Designing a nanobody against Caspase-1-A

Target, Caspase-1-A from Percomorphaceae: MAATLMENRTRFVDRCSKEVINQLLDDLLLDGIINDGEKESILEENNSRADKARNLIDVVRMKGDVPSMALINHLQQRDPMLHALLLGL

Starting nanobody: EVQLVESGGGLVQAGGSLRLSCAASGSISGARILGWYRQAPGKQRVVVASILRGGTLLYSNSVKGRFTISRDNAKNTVYLQMNSLKPEDTAVYYCWLLTDSDDEYWGQGTQVTVSS

In silico complex, binder last:
Amino acid sequence: MAATLMENRTRFVDRCSKEVINQLLDDLLLDGIINDGEKESILEENNSRADKARNLIDVVRMKGDVPSMALINHLQQRDPMLHALLLGL
Amino acid sequence: EVQLVESGGGLVQAGGSLRLSCAASGSISGARILGWYRQAPGKQRVVVASILRGGTLLYSNSVKGRFTISRDNAKNTVYLQMNSLKPEDTAVYYCWLLTDSDDEYWGQGTQVTVSS
């Protein structure tokens, strides 16, 4: 699943909306995949939507397969069209 | 420090069922993520199922609809109910957990063999 995120990184960055980024960060925080500091770093140290999306997907994919599965699972709920695009559905 | 001990593995015919248990010694309340991995001979260890802190359940595509992960907090135990078993489910199954400090703990594994 981390490899799937890497292969589709550009599509995620180009397409993920500001609202979905915030929803995903909250979902991942509740899951324990990221902590408060990581969420704040993504939101405060990145000025553009694209940079926030870039940092989000990179932080998650580098944490391994379970965190990557969690992101993909939440994306299906938050943006089903983008989810289908990333998984070739 | 957490010690994980798996049980419930064995030999089963295709189409059968097994329930794996993973008993944790020590505090599991600090666990961030719990789950099961498996390793088939000559293959890499891959995730099977996981429970996240918020209660989200994750399954690999190969086991969705057939396997169910659960936990019993009173017993500090994680379960994997495996139904409709296939020969390709043959592997050593490992319990694992990830702590808030990013420390990983693994059990010694339990063999599951599914004969055709």
């Amino acid at each position: 699943m981390a490899a799937t995120l890497m292969e589709n990184r550009t599509r995620f960055v180009d397409r993920c909306s500001k609202e979905v980024i915030n929803q995903l960060l909250d979902d991942l925080l509740l899951d324990g995949i990221i902590n408060d500091g990581e969420k704040e770093s993504i939101l405060e140290e990145n000025n553009s939507r694209a940079d926030k999306a870039r940092n989000l997907i990179d932080v998650v994919r580098m944490k391994g397969d379970v965190p990557s599965m969690a992101l993909i699972n939440h994306l299906q709920q938050r943006d089903p069209m983008l989810h289908a695009l990333l998984l070739g559905l | 420090e957490v010690q994980l001990v798996e049980s419930g593995g064995g030999l089963v015919q295709a189409g059968g069922s097994l329930r794996l248990s993973c008993a944790a010694s020590g505090s599991i309340s600090g666990a961030r993520i719990l789950g099961w991995y498996r390793q088939a001979p000559g293959k890499q260890r891959v995730v099977v199922a996981s429970i996240l802190r918020g209660g989200t359940l994750l399954y690999s595509n190969s086991v969705k609809g057939r396997f169910t992960i659960s936990r019993d907090n009173a017993k500090n135990t994680v379960y994997l109910q495996m139904n409709s078993l296939k020969p390709e489910d043959t592997a050593v199954y490992y319990c694992w957990l990830l702590t808030d400090s990013d420390d990983e703990y693994w059990g010694q594994g339990t063999q599951v063999t599914v004969s055709s």

The site is mostly helical. The target's L30, D31 and loop residue G32 face the binder's CDR1 and CDR2, while its V66, M69, A70 and N73 offer a largely nonpolar surface to the binder's I33, V47, S50, L58 and W96. Numbering is sequential along each chain, not by an antibody scheme.

All structures and outcomes here are computed for the binding interface, not measured. Each round makes substitutions in the baseline, the best binder so far.

Round 1. Problem: What do S to V at position 50, G to R at 54 and L to M at 58 do in CDR2? Solution: Predicted affinity falls. The originals meet the target's V66, the L30 backbone and the M69 patch, respectively. The variant cannot be placed reliably, so the cause is unclear.

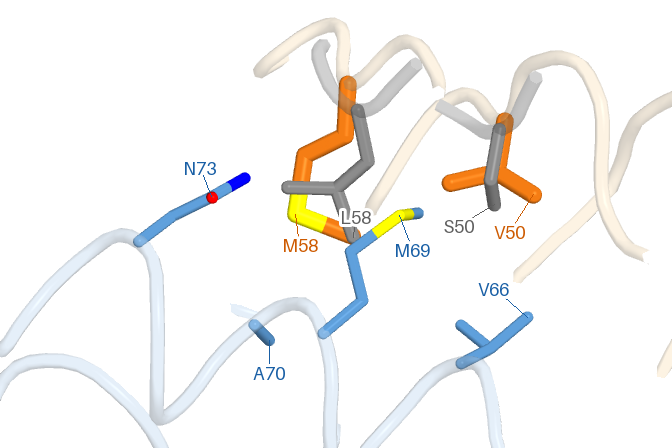
Positions 50 (S to V) and 58 (L to M) near target V66, M69, A70 and N73, with old side chains gray, new ones orange and target residues blue. In every panel, a dashed line is a polar contact in that particular model; the description keeps to bonds found in a majority of the models.

Round 2. Problem: What about L to R at position 52, G to A at 54 and Y to F at 59? Solution: Predicted affinity falls sharply. Binder L52 had rested against target D31. Arginine might seem a natural partner for that acid, but this combination yields no dependable pose.

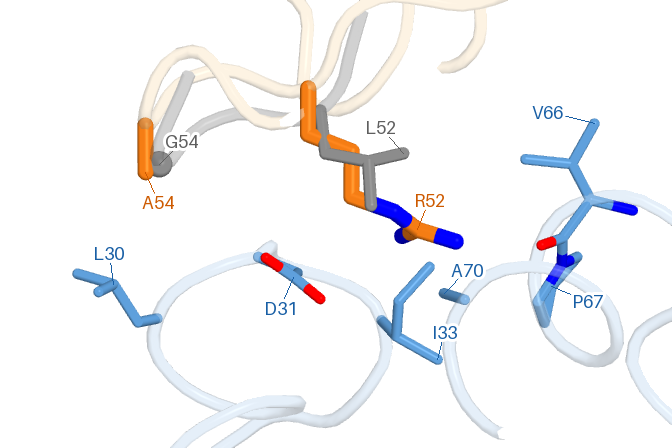
Positions 52 (L to R) and 54 (G to A), overlaid on the baseline pose near target L30, D31 and I33.

Round 3. Problem: What follows from R to K at position 32, in CDR1, and G to S at 54? Solution: Predicted affinity rises, and both are kept. Binder K32 loses arginine's hydrogen bond to the target's G32 backbone. S54 trades glycine's backbone bond with target L30 for contact with L30 and D31, hydrogen-bonding to the latter. That may explain the gain, though neither substitution is isolated.

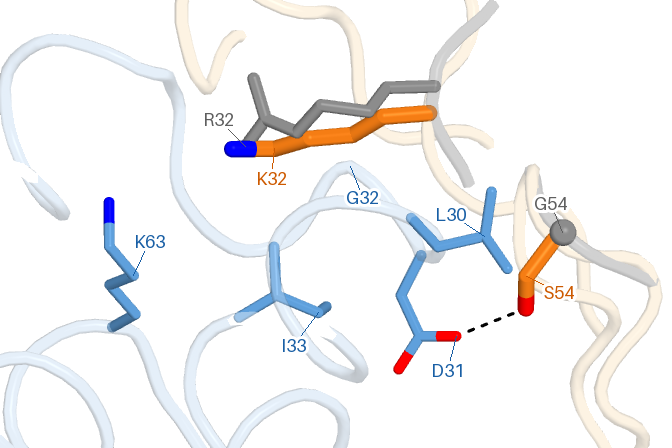
Positions 32 (R to K) and 54 (G to S) near target L30, D31 and G32.

Round 4. Problem: How do S to L at position 50, R to N at 53 and S to T at 54 fare? Solution: Predicted affinity falls steeply. The binder had a backbone hydrogen bond from R53 to target D31, and a small S50 against V66. Added bulk may crowd the interface, but the variant's pose is too uncertain to tell.

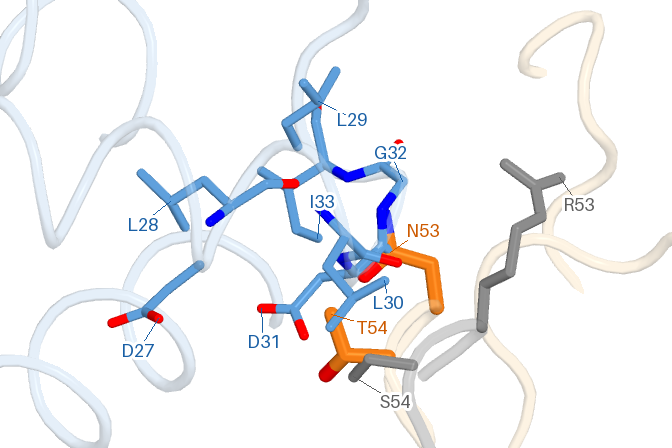
Positions 53 (R to N) and 54 (S to T), overlaid on the baseline pose near target L30, D31 and G32.

Round 5. Problem: What happens with L to G at position 52 and S to F at 54? Solution: There is a large fall in predicted affinity, and no trustworthy pose. Glycine removes a side chain lying against target D31, and phenylalanine lacks serine's hydrogen-bonding hydroxyl. Either could matter.

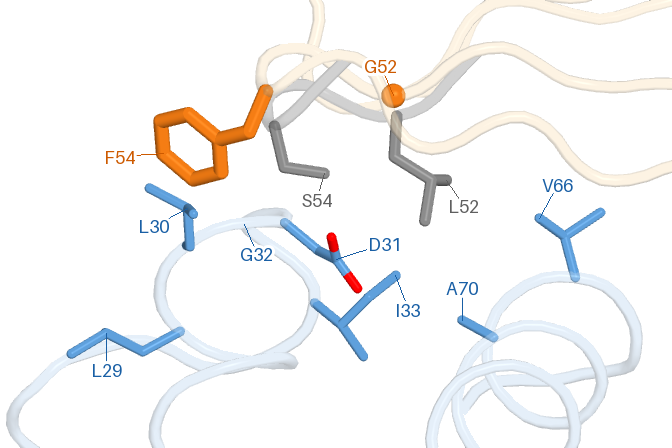
Positions 52 (L to G) and 54 (S to F), overlaid on the baseline pose near target L30, D31 and I33.

Round 6. Problem: What comes of S to N at position 54, with L to K at 98 and E to D at 104 in CDR3? Solution: Predicted affinity rises, and all three enter the baseline. The amide-bearing N54 still bonds to target D31 and also hydrogen-bonds to the L30 backbone. K98 bonds to the target's K63 backbone, where leucine had no stable contact, while position 104 stays clear. Binder K32 now touches target I33 and bonds to its backbone. These bonds plausibly outweigh lost contacts at target M69 and N73, but the credit cannot be divided.

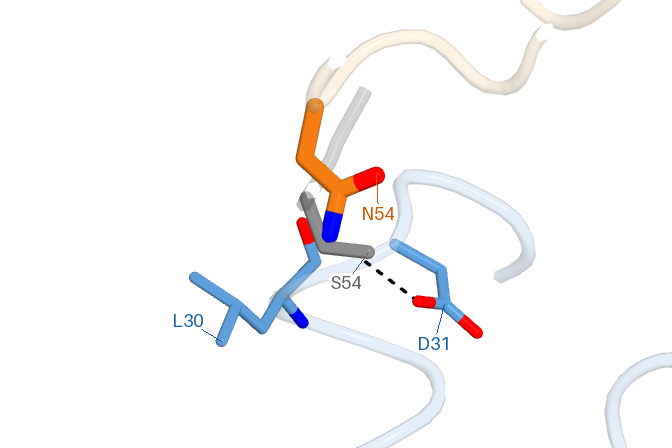
Position 54 (S to N) beside target L30 and D31.

Round 7. Problem: What is the effect of N to R at position 54 and D to I at 102? Solution: Predicted affinity falls a long way. Binder R54 touches target L30 but makes none of asparagine's hydrogen bonds. I102 forfeits aspartate's salt bridge with target K63, and binder K32 lets go of target I33. Relieving D102's like-charge proximity to target E38 apparently does not compensate.

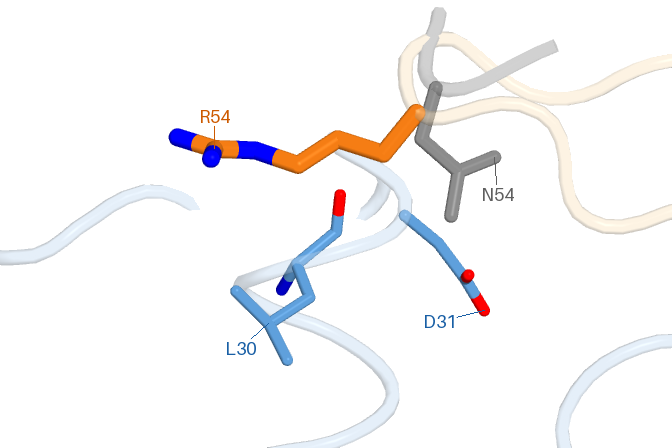
Position 54 (N to R) beside target L30 and D31.

Round 8. Problem: What of T to S at position 56 and Y to R at 59? Solution: Predicted affinity holds about level, and the baseline stays. Either residue at 56 only grazes target D31, and R59 gives up just a faint contact with target M69. Both positions seem peripheral.

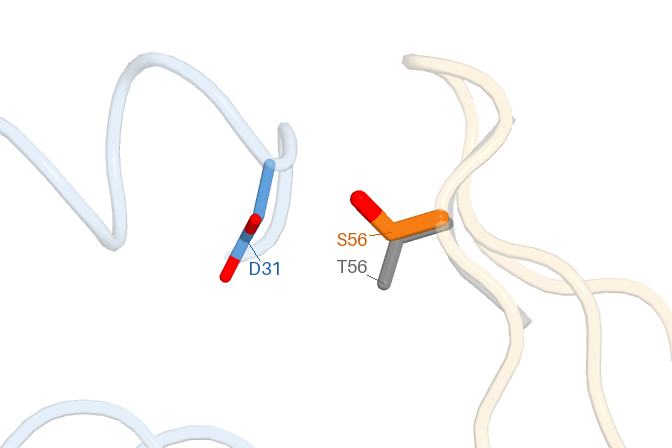
Position 56 (T to S) beside target D31.

Round 9. Problem: What does N to G at position 54 do alone? Solution: Predicted affinity falls. Glycine merely brushes target L30, losing the bonds to L30 and D31, and binder K32 leaves target I33. Binder T56 picks up a bond to D31, apparently a poor replacement. Asparagine may therefore steady its neighbours as well as bond directly.

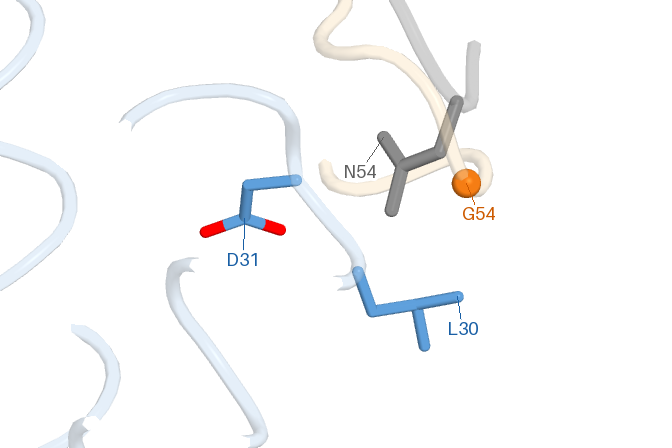
Position 54 (N to G) beside target L30 and D31.

Round 10. Problem: How does the binder respond to S to L at position 50 and R to E at 53? Solution: Predicted affinity falls heavily, with no reliable pose. Leucine may be too bulky against target V66, echoing round 4, and glutamate may be repelled by target D31, which R53 had skimmed.

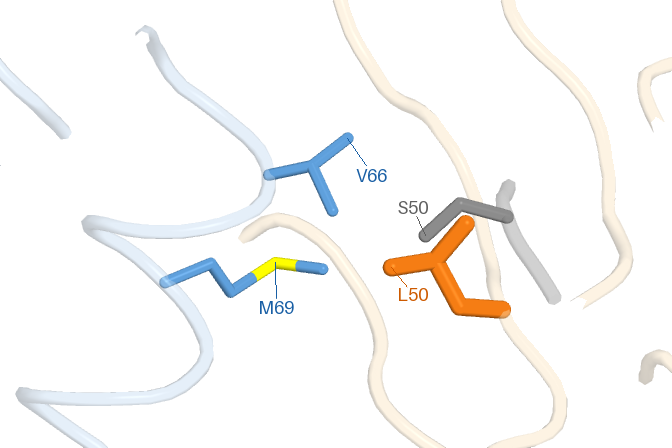
Position 50 (S to L) near target V66 and M69.

Round 11. Problem: What results from T to A at position 56 and L to F at 58? Solution: The predicted affinity falls. Binder A56 loses a light touch on target D31, while F58 meets M69 and A70 as leucine does. The rigid ring may fit less well, but the contacts do not settle it.

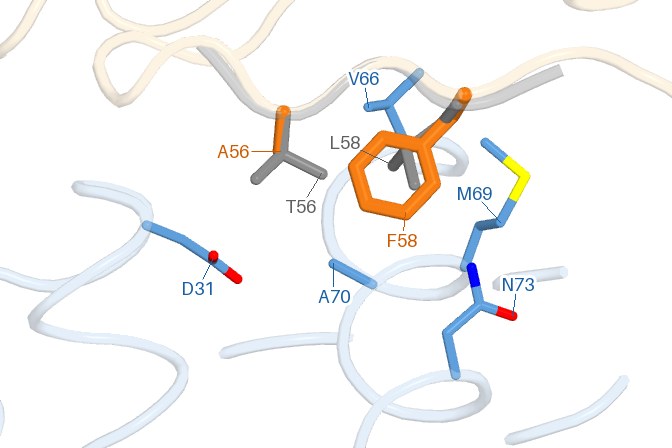
Positions 56 (T to A) and 58 (L to F) near target D31, M69 and A70.

Round 12. Problem: What if N to G at position 54 comes with Y to L at 59? Solution: Predicted affinity falls sharply. The losses of round 9 recur, and binder I33 also leaves target P67. L59 appears to deepen the fall, yet it grazes target M69 just as tyrosine does, so its own contacts offer no explanation.

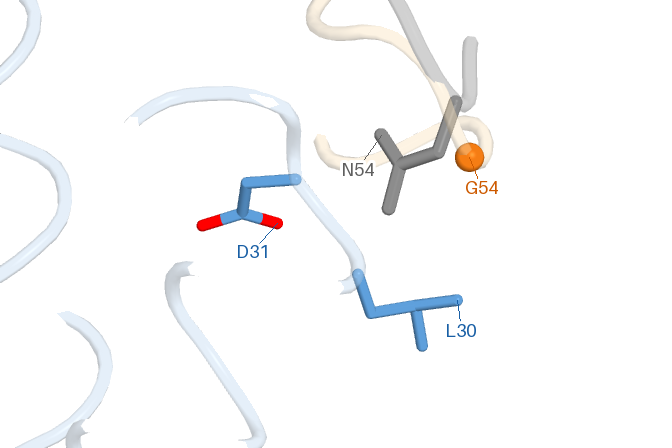
Position 54 (N to G) with target L30 and D31.

Round 13. Problem: What does K to L at position 32 do? Solution: It brings a steep fall in predicted affinity. Leucine touches target G32, but the bond to the target's I33 backbone disappears, as does the bond from binder K98 to target K63. Lysine's amine seems to help hold the interface together, despite lying near the positive K63.

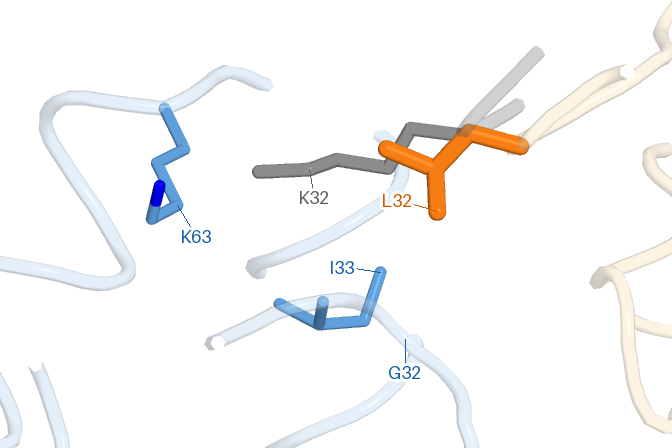
Position 32 (K to L) near target G32, I33 and K63.

Round 14. Problem: What does L to M at position 58 do alone? Solution: Predicted affinity rises, and M58 joins the baseline. Both residues lie against target M69 and A70, so the contacts do not explain the gain, though flexible methionine may fit that nonpolar surface more closely. This suggests that round 1 suffered from its other substitutions, albeit on a different baseline.

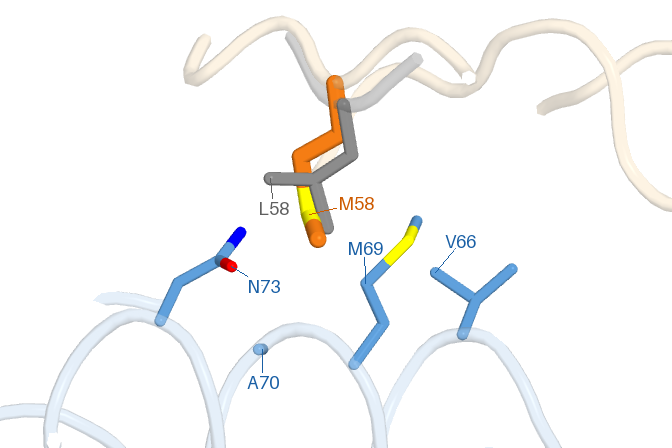
Position 58 (L to M) near target V66, M69, A70 and N73.

Round 15. Problem: How does I to L at position 33, in CDR1, fare? Solution: Predicted affinity falls. Both isomers meet target V66 and P67, and the variant even gains contacts elsewhere. Isoleucine's branching near the backbone may suit this spot better, but that is conjecture.

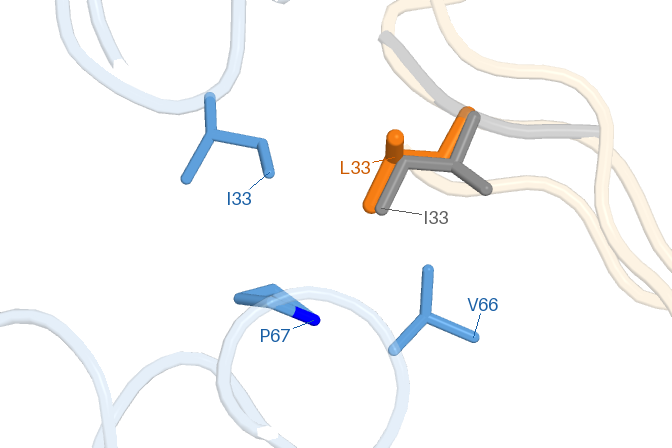
Position 33 (I to L) near target I33, V66 and P67.

Round 16. Problem: What follows from K to R at position 32, T to Y at 56 and D to G at 102? Solution: Predicted affinity falls greatly, and the pose is uncertain. Glycine cannot form the salt bridge with target K63, and arginine may not reproduce lysine's bond to target I33. Tyrosine's share is unknown.

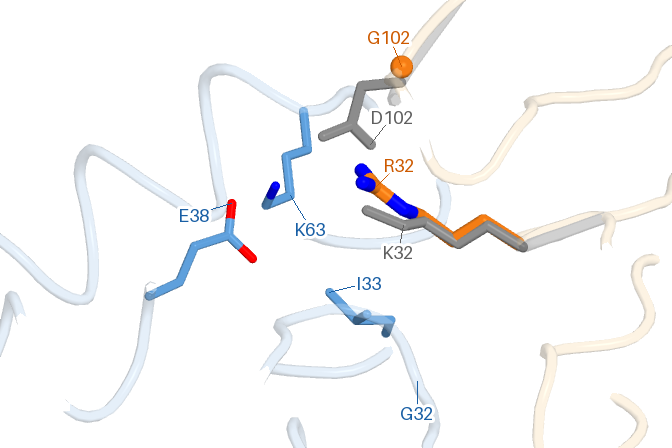
Positions 32 (K to R) and 102 (D to G), overlaid on the baseline pose near target I33, E38 and K63.

Round 17. Problem: What does D to L at position 102 do alone? Solution: The fall in predicted affinity is large. No dependable pose remains, but leucine cannot pair with the charge of target K63. Together with rounds 7 and 16, this points to the importance of that salt bridge.

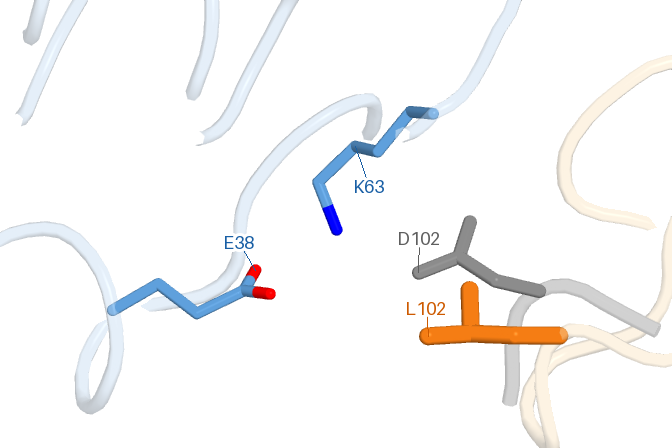
Position 102 (D to L), overlaid on the baseline pose near target E38 and K63.

Round 18. Problem: What do K to R at position 32 and N to G at 54 do together? Solution: Predicted affinity falls sharply, and the binder cannot be placed with confidence. Both starting residues return, replacing those that bond to target I33, L30 and D31. Glycine alone cost less in round 9, so arginine probably adds to the loss.

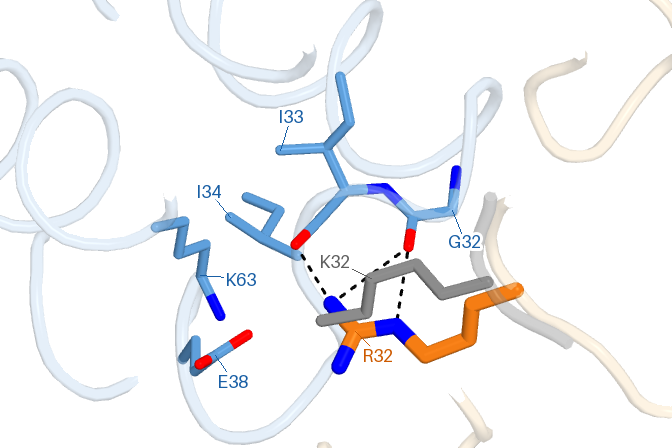
Position 32 (K to R) near target G32, I33, E38 and K63.

The best design is the baseline from round 14: EVQLVESGGGLVQAGGSLRLSCAASGSISGAKILGWYRQAPGKQRVVVASILRNGTLMYSNSVKGRFTISRDNAKNTVYLQMNSLKPEDTAVYYCWLKTDSDDDYWGQGTQVTVSS

It carries R to K at position 32, G to N at 54, L to M at 58, L to K at 98 and E to D at 104. Its predicted affinity is far above the start's, and its interface is modelled with confidence.

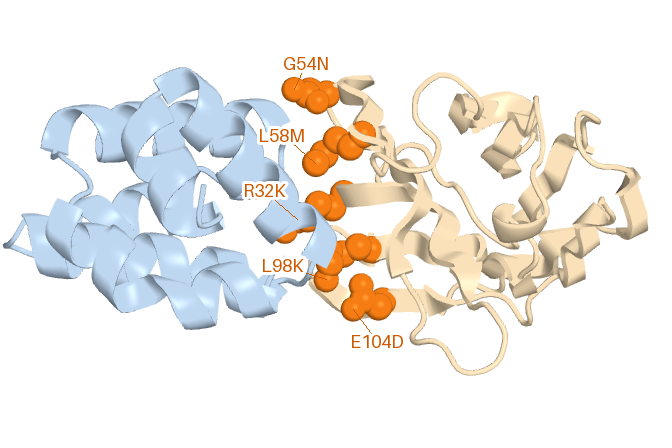
The final complex, with the target pale blue, the binder pale orange and side chains that differ from the start as orange spheres.

What does this target want? The predictions favor a binder with polar anchors around a nonpolar patch. The best-supported anchors are N54, a compact hydrogen bonder for target L30 and D31; K32, an amine-bearing residue at the target's I33 backbone; and D102, an acid for target K63. Binder K98 also bonds to the K63 backbone and L52 rests against D31, though neither is tested alone.

On the patch, the predictions favor the binder's branched I33 against target V66 and P67, and flexible M58 against M69 and A70. Binder V47, S50 and W96 also surround V66, and S50 is probably best left small. They argue against leucine at binder positions 32, 33 and 102, and against glycine at 54. Bulky residues at 50 or 54 also fare poorly, though only ever in combination with other substitutions.